Side-chain substitutions in a nanobody directed at a nitrogenase-associated protein

A surface that mixes basic side chains with exposed hydrophobic ones poses a double problem: a binder must cover the nonpolar atoms without leaving charged groups cut off from both water and a partner. The site considered here, on a nitrogenase-associated protein from Campylobacterales, was of this kind, with lysine, arginine, leucine and alanine close together on a helix flanked by loops. All structures and binding effects described here were predicted by computation, and none was measured in a laboratory.

Target sequence: MQFLLKPTVIFYEKTGCLGNARQKSLLKKHGVEFEVRSMLDTVWTKESLEPFFDGLEVEQIINPFAPAIKNSEITVESLSKEQAVELMIQEPILIKRPLLQINQQYFCGFDISILNAVLNIHMPIPENINTCTSSEICKSV

Starting nanobody sequence: QVQLVESGGGLVQPGGSLRLSCAASGRGSDGIFSDVAAWFRQAPGQGLEAVATIEWDDDDTYYADSVKGRFTISRDNSKNTLYLQMNSLRAEDTAVYYCAAFDGDDFYRDYWGQGTLVTVSS

Folding the sequences together gives this model.
């Protein structure tokens, strides 16, 4: 019975992001197996990317630490969701990290409460797991 | 209680090599580098840049594009020490280098060193 409940998990990360490494370590310590993929090396399309953003607003799907956002070259408040997705296809660094696919469900960001419920595990909620305490630590540079 | 201390920085000519070490000490420091560890750098007037990361499997290493093929992260858990071997150094590598580690236990924590200066200059 237990092996039939084991989910297929794909973790989309930015290579070298310490925040993503912490999140992977936390999942591993709670018995979750996952495949890692590079967000920047994935060829995204609207069809492959939009499922991760279902029910979310633009502010919830954009990486606020991306250079174009930090340098005010892009104003999040002025974007439609469709425009944001088009920009993300061209510049995947704009996508909020991580993206997770768990079986047929898709998630943007690392929400411990949601993941605990979906994966039937009990990760603790440390103060710094879902935030980058420095923008440069979570940046791709 | 846990302290990370970098060493091995200094002045070196372009094309030279340096090996940075980061030693962990204090109560609770055993195995601090056995999970995820990294080296970061900050050049004068610049933000903090992730240079190299090593995860729980020693084969899972990652490098910034600017240092790939020149820098190698490694660790020796028996000495509780993290290393960065820096070869073919360039002026652009001039920075303060910081080591970092974290433990994904019930009380998730980040540990940082104080930094060691590397100056690459002719």
């Amino acid at each position: 019975m237990q092996f039939l409940l084991k989910p297929t998990v794909i973790f989309y990360e930015k290579t070298g992001c310490l925040g993503n490494a912490r999140q992977k370590s936390l999942l591993k310590k709670h018995g979750v197996e996952f495949e890692v993929r590079s967000m920047l090396d994935t060829v995204w399309t609207k069809e492959s990317l939009e499922p991760f953003f279902d029910g979310l607003e633009v502010e919830q799907i954009i990486n606020p630490f991306a250079p174009a956002i930090k340098n005010s070259e892009i104003t999040v408040e002025s974007l439609s969701k469709e425009q944001a997705v088009e920009l993300m296809i061209q510049e995947p660094i704009l996508i909020k990290r991580p993206l997770l696919q768990i079986n047929q469900q898709y998630f943007c960001g690392f929400d411990i409460s949601i993941l605990n419920a979906v994966l039937n595990i009990h990760m603790p909620i440390p103060e710094n797991i879902n935030t980058c305490t420095s923008s440069e630590i979570c940046k791709s540079v | 209680q846990v302290q990370l201390v970098e060493s091995g920085g200094g002045l070196v000519q372009p094309g030279g090599s340096l090996r940075l070490s980061c030693a962990a000490s204090g109560r609770g420091s055993d195995g601090i580098f056995s999970d995820v560890a990294a080296w970061f750098r900050q050049a004068p007037g610049q933000g903090l840049e992730a240079v190299a990361t090593i995860e729980w499997d020693d084969d899972d290493t990652y490098y910034a594009d600017s240092v790939k093929g020149r820098f190698t992260i490694s660790r020796d858990n028996s000495k509780n020490t993290l290393y960065l071997q820096m070869n073919s150094l360039r002026a652009e590598d001039t920075a303060v280098y910081y080591c970092a580690a974290f433990d994904g236990d019930d009380f998730y924590r980040d540990y940082w060193g104080q930094g060691t200066l590397v100056t690459v200059s002719s």

Residues were numbered sequentially along each chain, without an antibody numbering scheme. Each mutation was made in the current lead, meaning the best design up to that point, and was judged against it.

Trial 1 changed F to K at position 102, in the nanobody's third binding loop (CDR3), where the phenyl ring lay against target L18 and R22. The variant was a poorer predicted binder and could not be placed reliably on the target. A likely explanation was that a nonpolar contact had been exchanged for a positive charge beside an arginine.

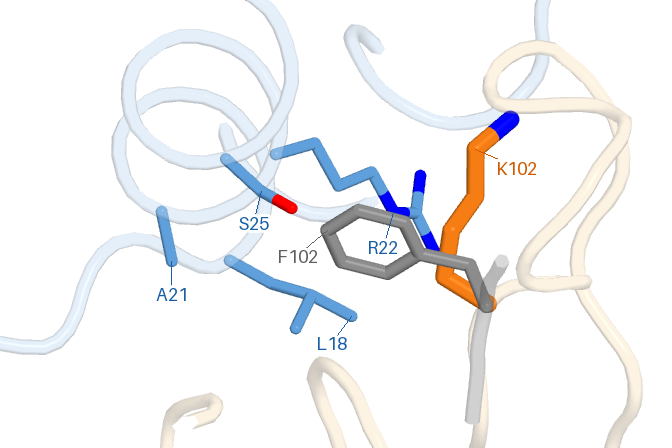
F to K at position 102, with the old side chain in gray, the new one in orange and target L18, A21, R22 and S25 in blue. Each close-up shows one of several predicted models, with close polar atoms joined by dashes; the text follows the consensus of the predictions, so the two can differ.

Trial 2 changed G to P at position 104 of CDR3, where glycine only grazed target S25, L26 and K29. Predicted affinity increased, and the variant became the current lead. The backbone at this position now formed a hydrogen bond with target K29. Proline allows far fewer backbone conformations than glycine and may have held the loop in a shape suited to the helix.

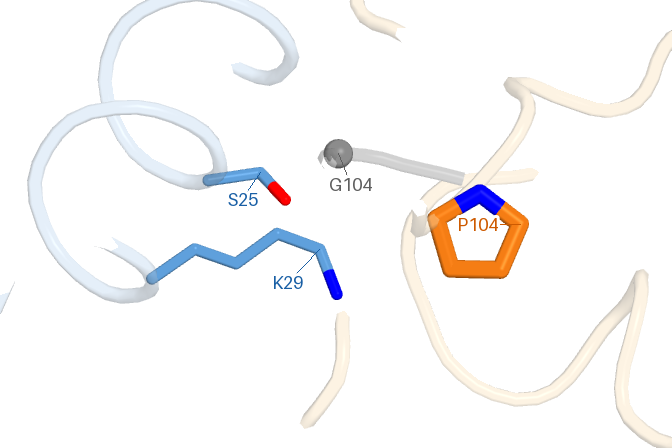
G to P at position 104, beside target S25 and K29.

Trial 3 changed F to P at position 102, whose ring rested on target R22 in the current lead. The mutation was predicted to stabilize the complex and was carried forward. Proline touched both L18 and R22 of the target, while binder V36 gained contact with target R22 and binder F107 with target F110 and I112. These wider gains suggested that a compact, rigid residue let its neighbors settle closer.

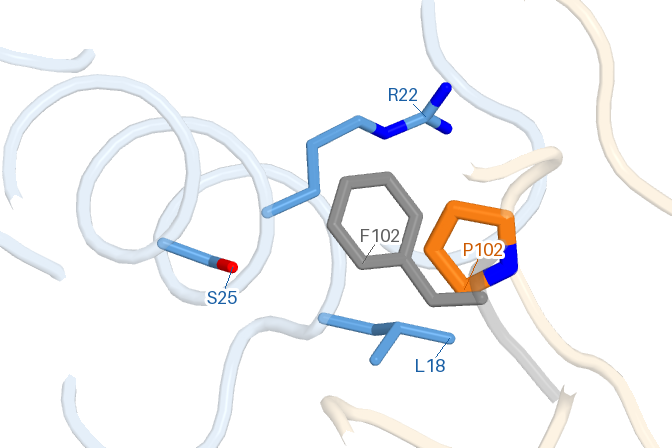
F to P at position 102, with target L18, R22 and S25.

In trial 4 the mutation was A to W at position 37, a CDR1 residue in marginal contact with target L18. It was predicted to be very harmful, and no dependable binding arrangement emerged. The indole was probably too large for the space around the alanine.

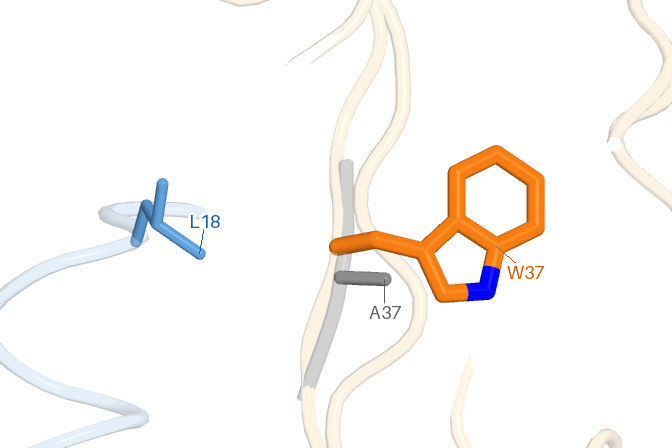
A to W at position 37, near target L18.

Trial 5 changed W to D at position 56 of CDR2, where the indole lay across target K24, S25 and K28. Predicted affinity decreased sharply, and the variant's position on the target was uncertain. Although aspartate complements lysine in charge, much of a lysine side chain is hydrocarbon, and a broad ring covering those carbons was apparently worth more than a short carboxylate.

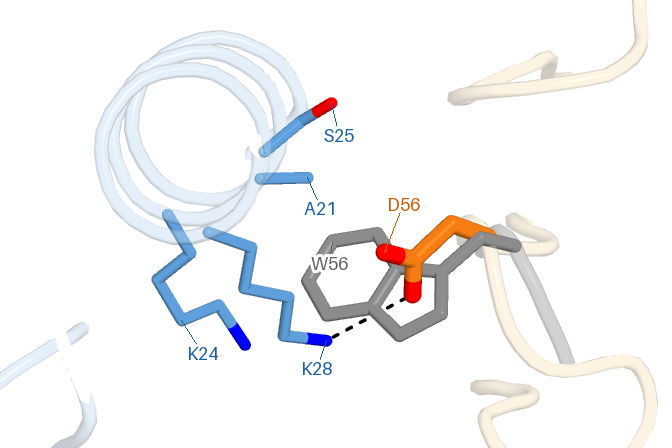
W to D at position 56, with target A21, K24, S25 and K28.

Trial 6 changed Y to I at position 62, a CDR2 residue that covered T15 and G16 in a target loop. The result was a much poorer predicted binder, with no well-defined complex. Glycine leaves its backbone exposed, and a flat ring probably fitted that surface better than branched isoleucine could.

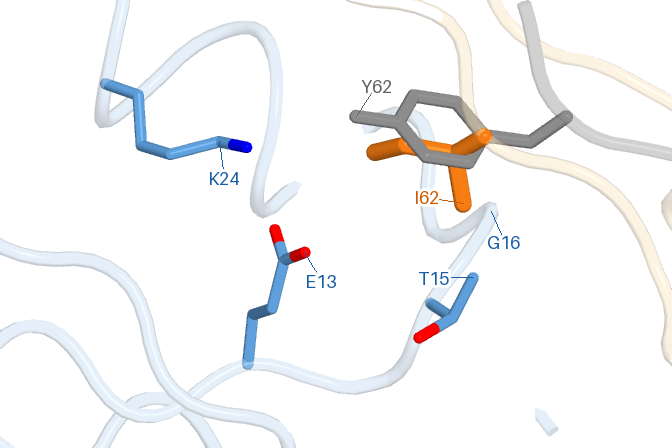
Y to I at position 62, with target E13, T15, G16 and K24.

Trial 7 changed E to M at position 55 of CDR2. The glutamate touched target A21 and formed a salt bridge with target K24, but also sat near the like charge of target E13. The mutation was predicted to weaken binding greatly, and the variant had no reliable placement. Losing the salt bridge presumably cost more than was gained by relieving the repulsion.

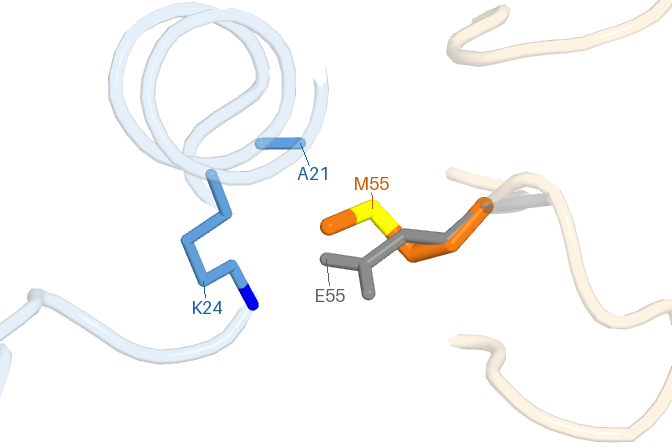
E to M at position 55, superimposed on the earlier design's pose, with target A21 and K24.

Trial 8 changed F to W at position 107 of CDR3. The phenylalanine nestled among target R22, Q23, L26, F110 and I112, and its backbone hydrogen-bonded to that arginine. The mutation was predicted to be harmless but brought no clear gain, so the current lead stood. Tryptophan kept the backbone bond, traded target Q23 and F110 for P126 and C132, and added a hydrogen bond to the backbone of target P124. The gains and losses seemed to cancel.

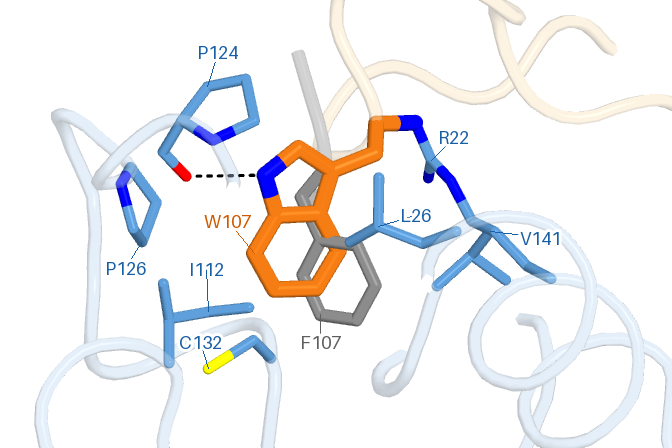
F to W at position 107, among target R22, L26, I112, P124, P126 and C132.

Trial 9 changed V to L at position 36 of CDR1, where valine fitted against target L18, A21 and R22. This was predicted to destabilize the complex severely. Leucine reached the same residues, but hydrogen bonds from binder D35 to target S25 and from binder T53 to the backbone of target G16 disappeared, as did the contact of binder P102 with target L18. One extra carbon may have been enough to wedge the surfaces apart.

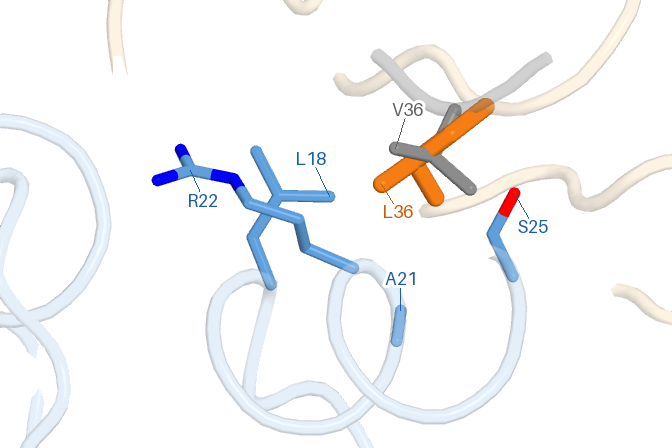
V to L at position 36, facing target L18, A21, R22 and S25.

Trial 10 changed P to S at position 102, where proline met target L18 and R22. Predicted affinity decreased. Serine kept only the arginine contact, and binder V36 lost its own contact with that residue. Binder P104 regained a backbone hydrogen bond to target K29 that had lapsed in the current lead, and binder D110 came to rest against target R22, but these gains apparently did not replace proline's rigidity and nonpolar surface.

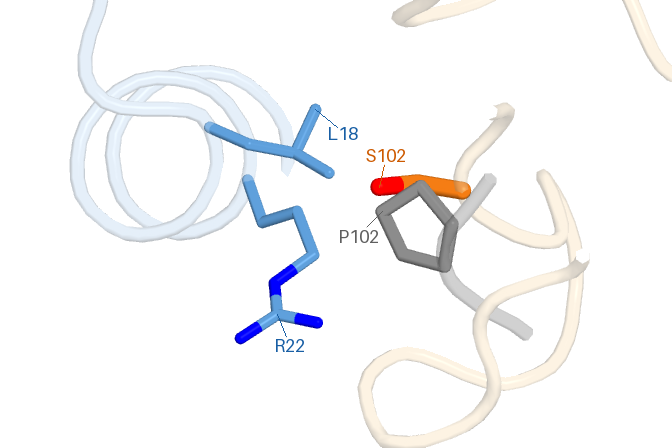
P to S at position 102, with target L18 and R22.

In trial 11 the mutation was D to G at position 35 of CDR1, whose carboxylate made a hydrogen bond to target S25 and a salt bridge with target K29. It was predicted to be strongly harmful, leaving no trustworthy model of the complex. Glycine could supply neither side-chain interaction and may also have loosened the loop.

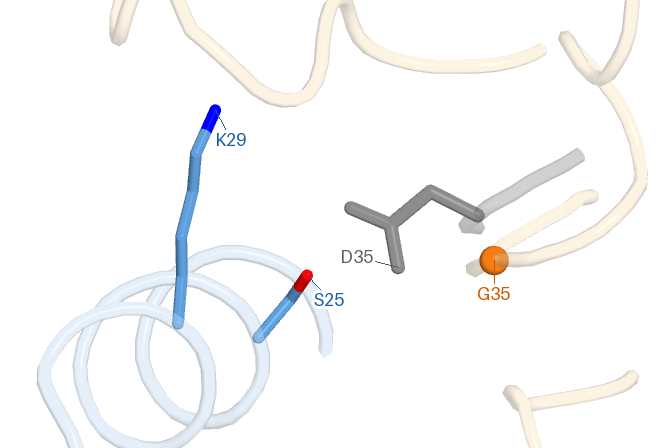
D to G at position 35, with target S25 and K29.

Trial 12 changed F to Y at position 107, where the ring was bordered by target R22, Q23, L26, F110 and I112. Predicted affinity was essentially unchanged, and phenylalanine was retained. Tyrosine preserved these contacts and the backbone bond while adding a hydrogen bond to target Q23. The new bond may only have repaid the cost of removing the hydroxyl from water.

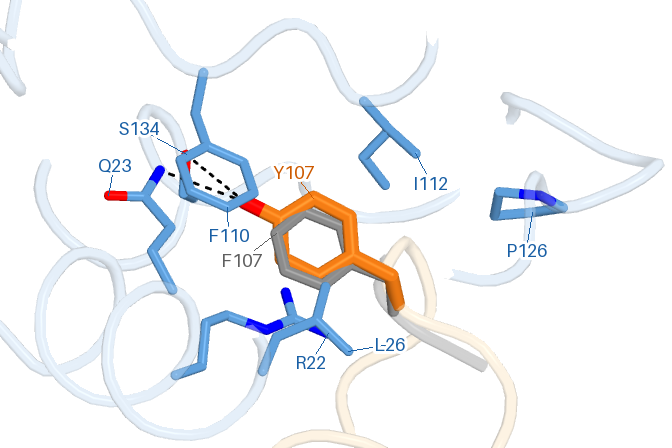
F to Y at position 107, among target R22, Q23, L26, F110 and I112.

Trial 13 changed Y to K at position 62, where tyrosine lay over target T15 and G16. The mutation was predicted to weaken binding. Lysine touched the same residues, so the contacts alone did not explain the loss. Taken with the isoleucine result, it suggested a preference for a flat, rigid ring.

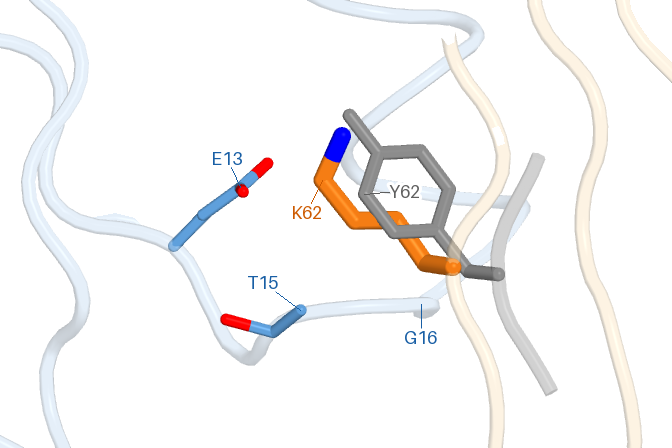
Y to K at position 62, near target E13, T15 and G16.

Trial 14 changed D to Y at position 35, replacing the partner of target S25 and K29. This variant was a far poorer predicted binder, and its binding geometry could not be settled. As with glycine, the missing carboxylate was the likely cause, perhaps compounded here by bulk.

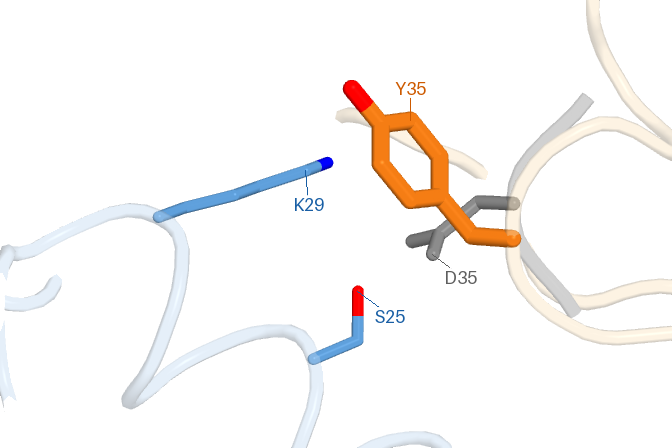
D to Y at position 35, beside target S25 and K29.

Trial 15 changed P to Y at position 102, again replacing the proline that adjoined target L18 and R22. The mutation was predicted to destabilize the complex. Tyrosine touched both residues and hydrogen-bonded to the arginine, but binder F107 lost contact with target F110. That contact had appeared when proline replaced phenylalanine, suggesting that a large ring here disturbed the rest of CDR3.

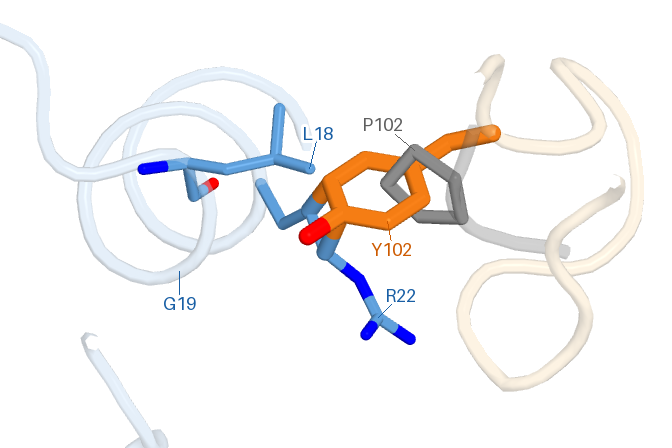
P to Y at position 102, with target L18, G19 and R22.

Trial 16 changed P to D at position 102, in the same niche by target L18 and R22. Predicted affinity decreased steeply. Aspartate formed a salt bridge with the arginine, yet it did not engage the leucine, and binder V36 lost contact with target R22. The ion pair probably could not pay for placing a charge in partly nonpolar surroundings and giving up proline's constraint.

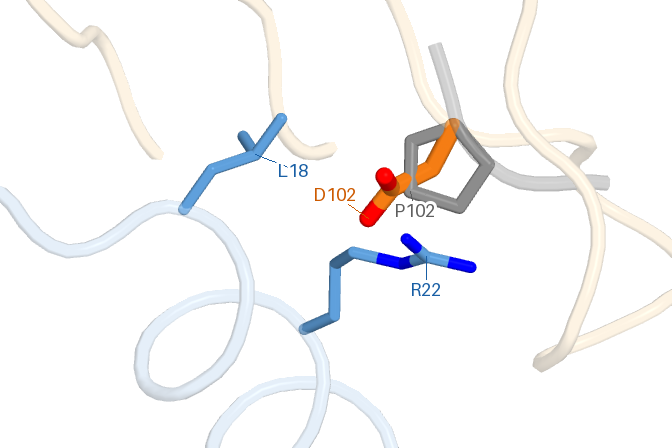
P to D at position 102, beside target L18 and R22.

Trial 17 changed D to Y at position 110 of the binder's CDR3, where aspartate formed a salt bridge with target R22 and touched target I137. The mutation was predicted to strengthen binding, and the variant became the current lead. Tyrosine lay against target L18, R22 and I137, and binder Y108 gained contact with target C132, although binder P102 no longer reached target L18. Covering this largely nonpolar patch appeared to outweigh the lost salt bridge.

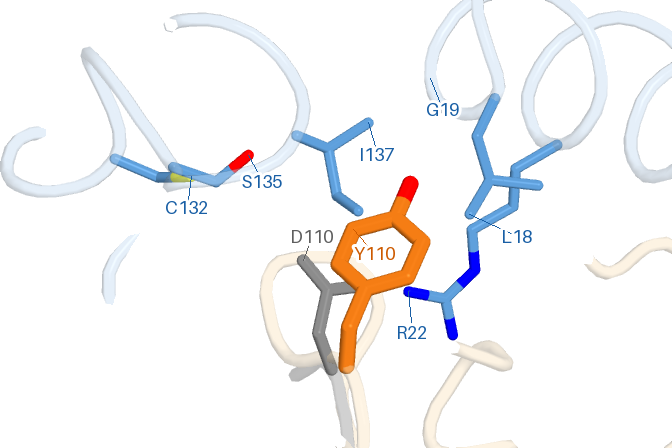
D to Y at position 110, with target L18, R22, C132 and I137.

Trial 18 changed A to R at position 38 of CDR1, where the methyl group sat against target L18. It was predicted to be highly harmful, and no credible bound arrangement was obtained. A long, charged side chain was probably ill suited to this confined, hydrophobic spot.

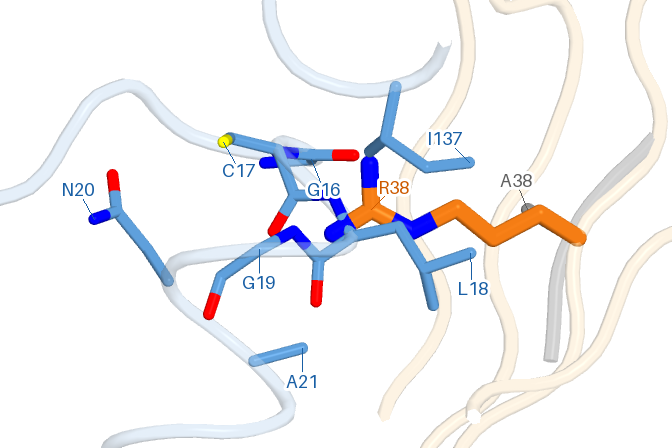
A to R at position 38, superimposed on the earlier design's pose, with target G16 through A21 and I137.

The best design overall was the lead from trial 17, which combined G to P at position 104, F to P at position 102 and D to Y at position 110. It was a far better predicted binder than the starting nanobody, and its interface was modelled with confidence.

Final nanobody sequence: QVQLVESGGGLVQPGGSLRLSCAASGRGSDGIFSDVAAWFRQAPGQGLEAVATIEWDDDDTYYADSVKGRFTISRDNSKNTLYLQMNSLRAEDTAVYYCAAPDPDDFYRYYWGQGTLVTVSS

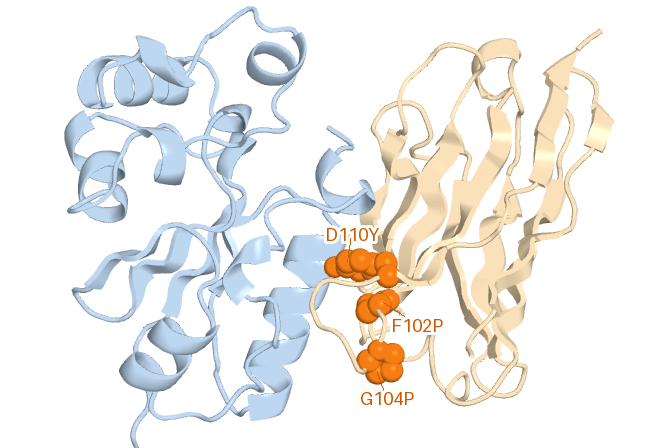
The final complex, with the target in pale blue, the binder in pale orange and the side chains that differ from the start as orange spheres.

Taken together, the predictions favored a binder built around target L18 and R22. In the final model, the arginine was held by backbone hydrogen bonds from binder D103, D106, F107 and R109, while binder V36, A38, F40 and Y110 surrounded the leucine. Within CDR3, proline was preferred at positions 102 and 104, probably for loop shape, since the hydrogen bond first seen at position 104 did not persist. Tyrosine was preferred to aspartate at position 110, and position 107 accepted phenylalanine, tyrosine or tryptophan about equally.

Elsewhere on the binder, the predictions favored acidic side chains at positions 35 and 55, paired with target K29 and K24, and aromatic rings at positions 56 and 62, lying over the target's lysine chains and its loop at T15 and G16. They argued against added bulk at binder positions 36 to 38, against charged, polar or aromatic residues at position 102, and against gaining a hydrogen bond or salt bridge at the expense of close nonpolar fit.